# Reading the interface between a minibinder and a phasin

The target is a phasin domain-containing protein from Dechloromonas, or possibly one domain of it.

Target sequence: MIKKAGPFLPSAQSAMEYAQQMMECTAQLLQSQLDIAEKVYTSTTSGYREIIKSGEPAAIMNKLPKIVENTIRVTSEGATGYLTNGLNYQNTVIDLMKNKVPEMNRQFIKGMMESTQISSAS

Starting binder, 88 residues: DFFAEALDFAEKVTDVIVDSIKKGLSPDEIIDAVDDASKKFFKKTAKPILKTGKELFDFLTDSFGLDPDDPSVKRAKKVMEKIEKKAQ

The predicted pose of the binder on its target:
């Protein structure tokens, strides 16, 4: 287990900035996924409100296959949105790693070399 | 798996409408009953989002050694609270 970063580990500041960017990216993904779920709910609700408003029990019963078809269509569109958002998140995470991992590694290696060197003046 | 949830939801809505008609409910009462079933479906859909969020935020917090008072951890908690409120 890695101990918490101390003051003499120079990559700790960059790691914190990276963690903050990853947390924000994750929050954006979760909000987007919830927005899709809410849109599926509101679109489905709108669909059967119109059919039920037409009023007669027999007419409503005759429209049940249409209600089912509408529900499946809206949730299939939502599933496509879920997948697209997941792929965009993965691409964003990959881009953040490509931009930060080489710099973090260089600073981490420098810090490790400095912290492991024994100065002759020490 | 999302298709399985869609079929289950379509069945639930159908059952609610049929039962409401058998009970002699008005169109407004039928709409209210279907809205209640739809809110339960939304909550069921929101639960995996909450679970994924907790797992990702916990992974990031553990991986970077963030403490509970870190601004990023506090922000994640507020995002999770917002999602939980919408899932009511």
């Amino acid at each position: 287990m890695i101990k918490k970063a101390g003051p003499f580990l120079p990559s700790a500041q960059s790691a914190m900035e990276y963690a903050q960017q990853m947390m924000e990216c994750t929050a954006q993904l979760l909000q987007s996924q919830l927005d899709i779920a809410e849109k599926v709910y509101t679109s489905t609700t709108s669909g059967y409100r119109e059919i039920i408003k037409s009023g007669e029990p027999a007419a409503i019963m005759n429209k049940l296959p249409k209600i089912v078809e509408n529900t499946i269509r809206v949730t299939s569109e939502g599933a496509t949105g879920y997948l697209t958002n997941g792929l965009n998140y993965q691409n964003t995470v990959i881009d953040l790693m490509k931009n930060k991992v080489p710099e973090m590694n260089r600073q981490f290696i420098k810090g490790m070399m400095e912290s492991t060197q024994i100065s002759s003046a020490s | 798996d999302f298709f399985a949830e869609a079929l289950d939801f379509a069945e639930k809505v159908t059952d609610v409408i049929v039962d409401s008609i058998k009970k002699g409910l008005s169109p407004d009462e039928i709409i209210d009953a279907v809205d209640d079933a739809s809110k339960k479906f939304f909550k069921k859909t929101a639960k995996p989002i909450l679970k994924t969020g907790k797992e990702l935020f916990d992974f990031l917090t553990d991986s970077f050694g963030l403490d509970p008072d870190d601004p990023s951890v506090k922000r994640a908690k507020k995002v999770m609270e917002k999602i939980e409120k919408k899932a009511q």

The site is helical and largely nonpolar. Binder helix 1 lies along the target from P57 to Y82. Helix 2 runs from target I52 and Y48 past L30 to Y18, and helix 3 covers the stretch from target Q20 to L34.

All structures here, and all verdicts on whether binding strengthens, weakens or holds, come from computation rather than measurement. Each design makes one replacement in the reference, the best binder so far, which is initially the starting sequence.

## 1. V13→T

Binder V13, in helix 1, rests against target Y48. With threonine, computed binding is essentially unchanged. The new side chain keeps that contact, probably because it has nearly the shape of valine.

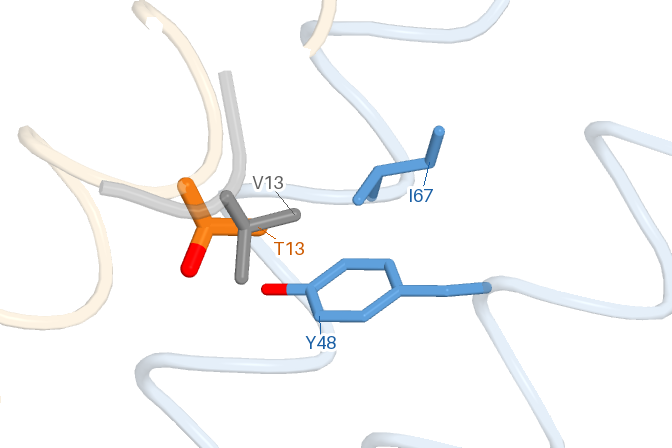
V13→T near target Y48 and I67, with the old side chain gray, the new one orange and target residues blue. Only one of the repeated predictions is pictured each time, with dashes for its possible hydrogen bonds; a bond that most other predictions lack is treated as absent in the text.

## 2. D70→E

Binder D70 sits in a loop and only grazes target M16. Predicted affinity holds steady. Glutamate brushes target Q20 instead, so the longer acid appears to find no firm partner.

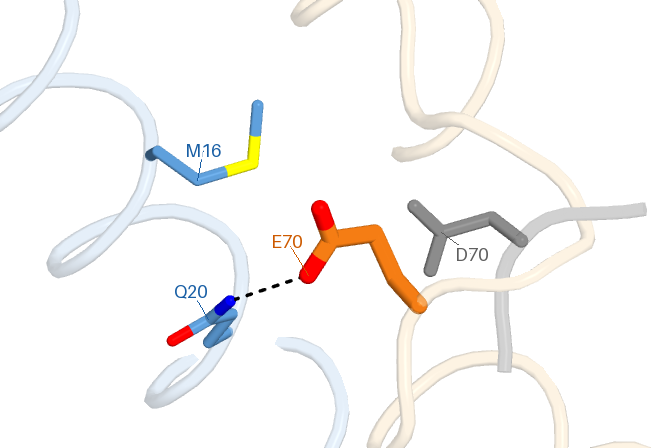
D70→E near target M16 and Q20, with the old binder overlaid on the new pose.

## 3. A10→S

In helix 1, binder A10 contacts target T71. The serine design is about level by the score. Serine also meets T71, and its small size likely lets it fit where alanine does.

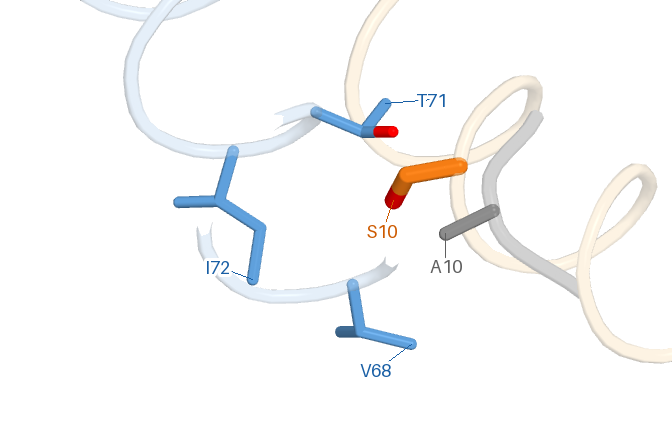
A10→S with target V68, T71 and I72.

## 4. G53→V

Binder G53, in helix 2, has minimal contact with target L30. Computed binding goes down. Valine reaches target T26 and L30, but binder F57 loses target A27 and binder F2 loses target T75. The added bulk may push closely fitted helices apart.

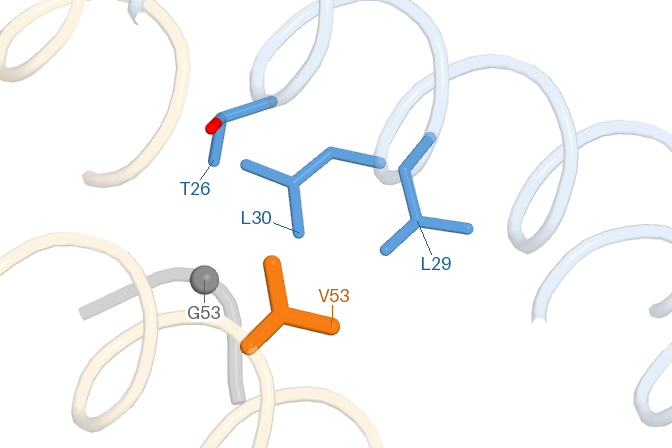
G53→V with target T26, L29 and L30.

## 5. I21→Y

Binder I21, in helix 1, nestles among target P57, I60 and M61. Predicted affinity is lower with tyrosine. The ring retains P57 and M61 but misses I60, and some distant packing is lost too. A compact aliphatic group seems to suit this patch better.

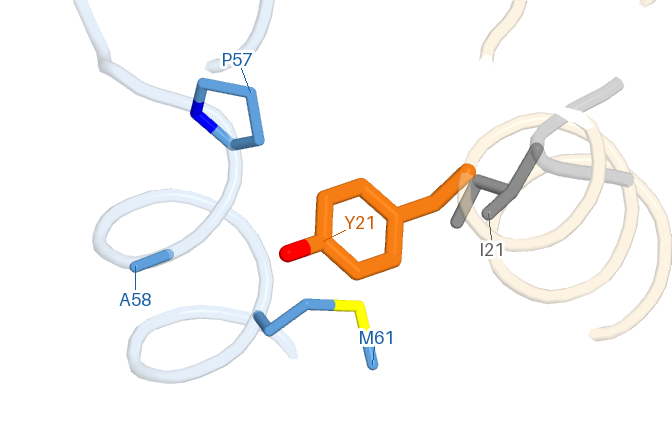
I21→Y near target P57, A58 and M61, with the old binder overlaid on the new pose.

## 6. V34→F

Binder V34, in helix 2, leans on target Y48. Phenylalanine leaves predicted affinity much as it is. The ring adds target T45 and I52, while binder A10 loses target T71. There appears to be room here, but little reward for filling it.

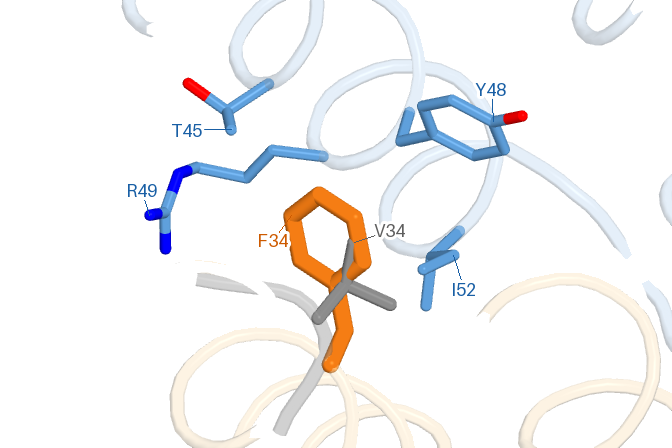
V34→F with target T45, Y48, R49 and I52.

## 7. G53→P

This replacement returns to binder G53, just within reach of target L30. Proline is predicted to destabilize the complex severely. No reliable pose emerges, so its contacts are unknown. Proline adds bulk, as valine does, and lacks the backbone NH that a helix needs; either could contribute.

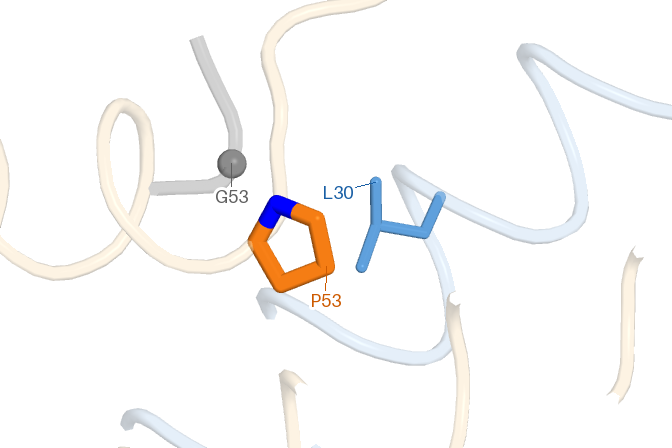
The site of G53→P, with target L30.

## 8. I31→A

Binder I31, in helix 2, lies against target R49 and I52. Computed binding stays about the same. Alanine keeps R49 and gives up I52, which suggests that this particular contact contributes little.

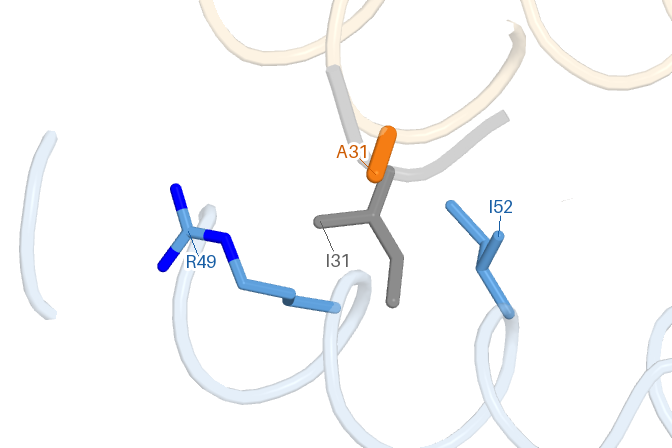
I31→A with target R49 and I52.

## 9. I30→F

The neighboring binder residue, I30, also touches target I52. Predicted affinity falls sharply, and the complex cannot be modelled with confidence. The ring may be too large for the space, though no contacts are available to confirm this.

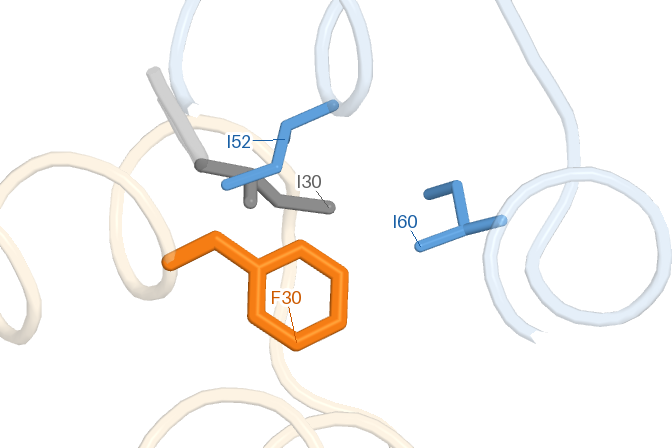
The site of I30→F, with target I52 and I60.

## 10. V18→L

In helix 1, binder V18 meets target M61. The leucine design is inferior by the score. Leucine contacts target L64 instead, and binder I21 loses target P57. The longer side chain probably shifts how this end of the helix sits.

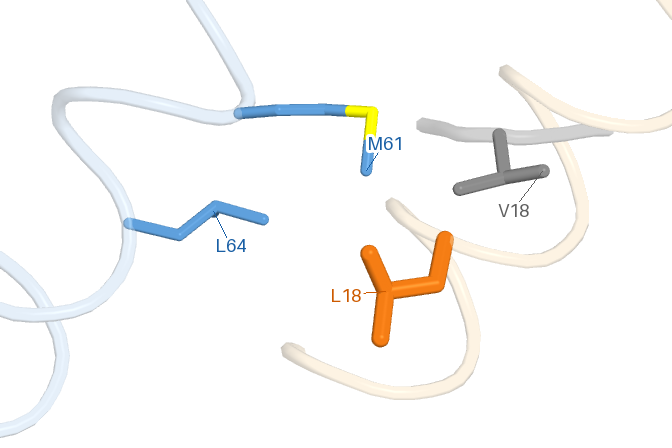
V18→L with target M61 and L64.

## 11. L60→I

Binder L60, in helix 2, sits against target M22 and M23. Computed binding goes up, and this design becomes the reference. Isoleucine touches the same methionines, so the contacts do not explain the gain. Its different branching may simply fit them more closely.

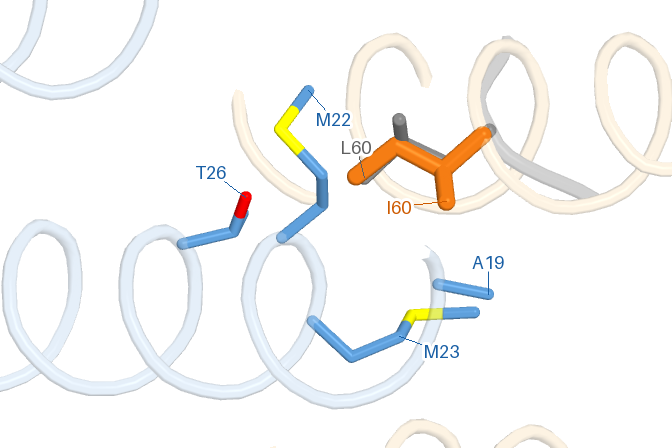
L60→I with target A19, M22, M23 and T26.

## 12. I49→F

In the new reference, binder I49 of helix 2 contacts target L30 and Q33. Predicted affinity hardly moves. Phenylalanine trades both for target Y82, and other contacts form and break along the interface. These changes may roughly cancel.

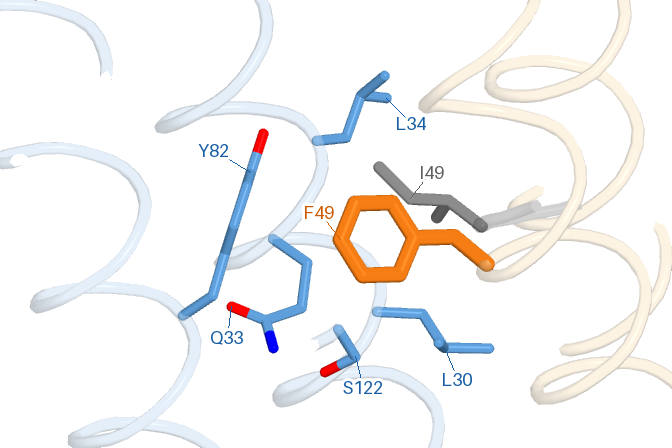
I49→F with target L30, Q33, L34, Y82 and S122.

## 13. L66→M

Binder L66, in the loop before helix 3, covers target M16 and A19. Methionine is predicted to stabilize the complex, and it joins I60 in the binder reference. It keeps both partners and extends to target Q20 and M23. Binder T61 also gains target M23, and binder D70 forms a hydrogen bond with target Q20. A flexible, unbranched side chain likely follows this surface better.

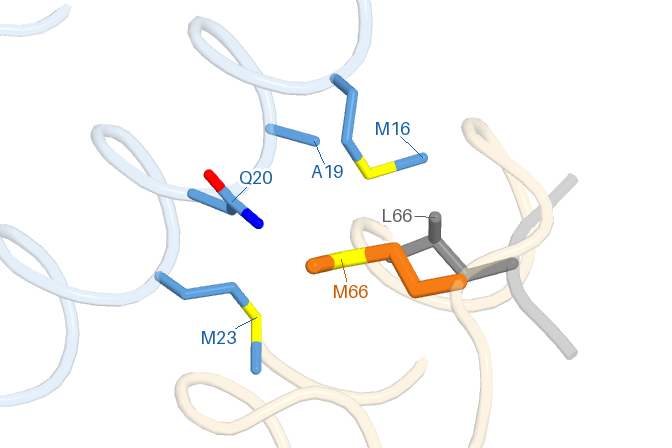
L66→M with target M16, A19, Q20 and M23.

## 14. I49→L

Binder I49 still lies against target L30 and Q33. With leucine, computed binding shows no clear change. Leucine retains both and adds target L34. Together with the phenylalanine result, this suggests a position that tolerates several nonpolar shapes.

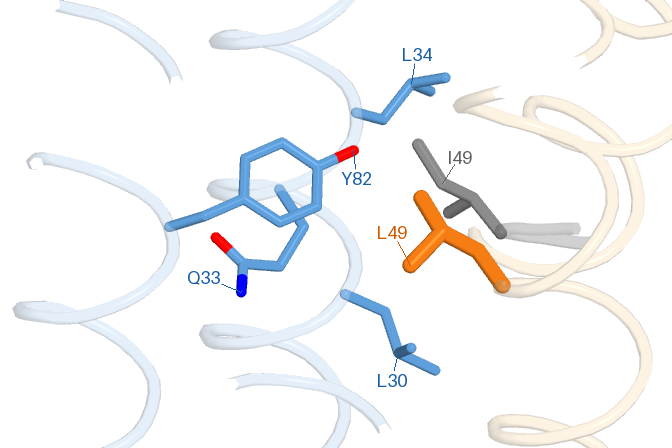
I49→L with target L30, Q33, L34 and Y82.

## 15. L56→F

Binder L56, in helix 2, touches target T26. Predicted affinity falls. The ring reaches target M22 as well, but binder I60 loses M22, and binder T61 and S72 lose target M23. Phenylalanine seems to gain its contact at its neighbors' expense.

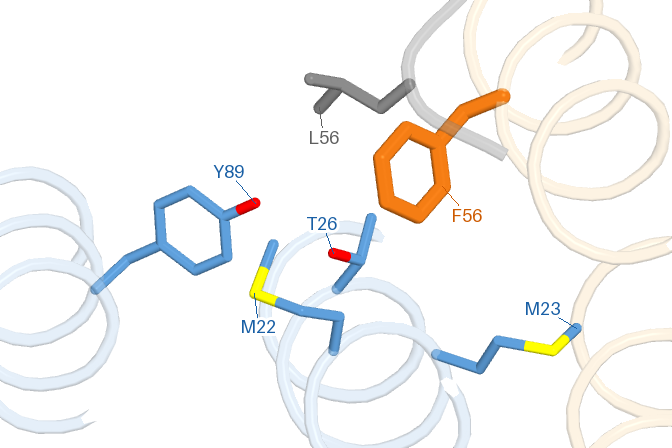
L56→F with target M22, M23, T26 and Y89.

## 16. A76→H

Binder A76, in helix 3, only skims target M23. The histidine design is superior by the score and becomes the reference, carrying both earlier replacements. Its ring lies against target M23, T26 and A27, while some contacts shift elsewhere. It plausibly fills a gap left by alanine, and its partly polar character may suit a surface that includes threonine.

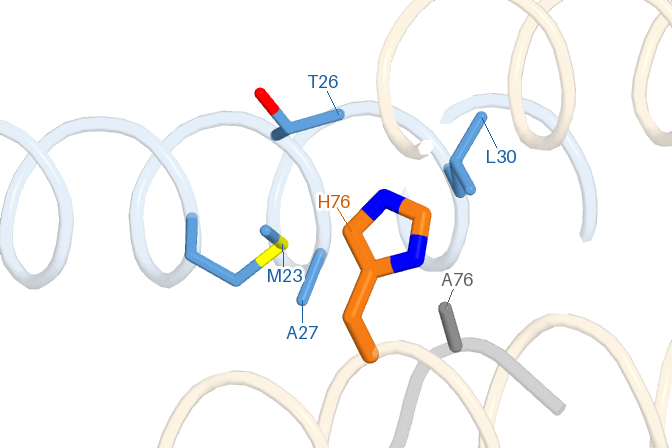
A76→H with target M23, T26, A27 and L30.

## 17. R75→M

Binder R75, in helix 3, packs against target E24 and forms a salt bridge with it. Predicted affinity is about equal with methionine. The charge pair disappears, but methionine touches E24 and target A27. Either the bridge is worth little or the new packing compensates.

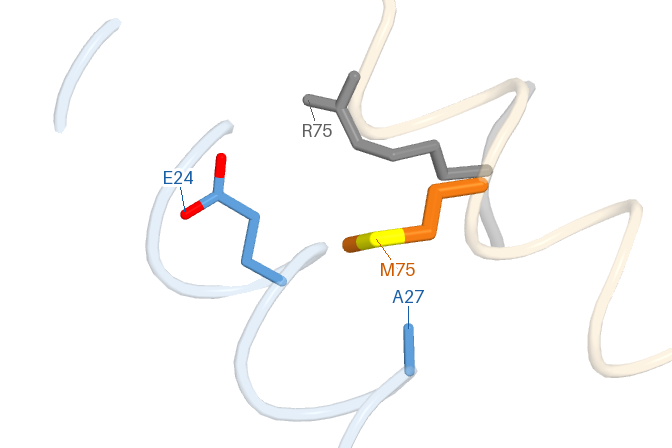
R75→M with target E24 and A27.

## 18. A10→V

Binder A10 now contacts target T71 and I72. Computed binding goes down with valine. It keeps T71 and exchanges I72 for target V68, while binder F9 loses T71 and binder I17 loses target I67. Since serine is tolerated, albeit in an earlier reference, the likely problem is branched bulk.

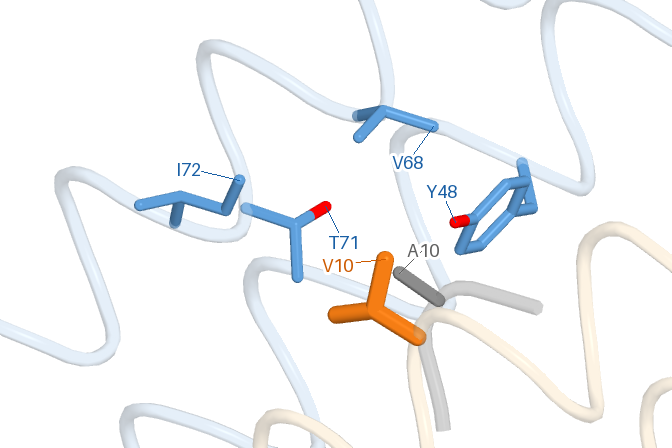
A10→V with target Y48, V68, T71 and I72.

## What the target wants

The best binder is design 16, which combines L60→I + L66→M + A76→H. Its predicted affinity is much higher than that of the starting binder, and its interface is modelled with confidence.

Final sequence: DFFAEALDFAEKVTDVIVDSIKKGLSPDEIIDAVDDASKKFFKKTAKPILKTGKELFDFITDSFGMDPDDPSVKRHKKVMEKIEKKAQ

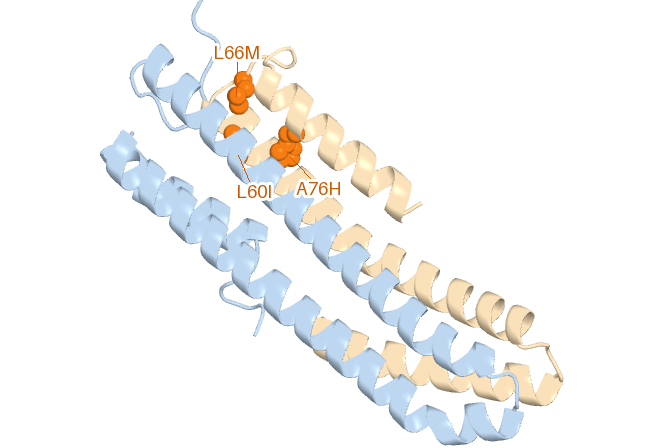
The whole final complex, with the target pale blue, the binder pale orange and the side chains that differ from the start as orange spheres.

The predictions favor close packing around target M23, where all three gains arise. On the binder, that means branched isoleucine at 60, flexible methionine at 66 and a histidine ring at 76. Elsewhere they favor keeping aliphatic side chains of modest size: binder V18 and I21 near target M61, I30 against target I52, and L56 against target T26. Binder position 10 does best small, and 53 does best as glycine.

The modelled interface also rests on binder F2, F9, F42, F57 and F64, on binder S38 hydrogen-bonding to target Y48, and on salt bridges from binder D35 to target R49 and binder K86 to target E38. None of these is varied, so their individual worth is unknown. Binder positions 13, 31, 34, 49, 70 and 75 accept the replacements tried without clear predicted benefit.

The predictions argue against aromatic rings at binder positions 21, 30 and 56, valine at 10, leucine at 18, and valine or especially proline at 53. Extra bulk appears to pay only where there is space to fill without displacing neighboring contacts.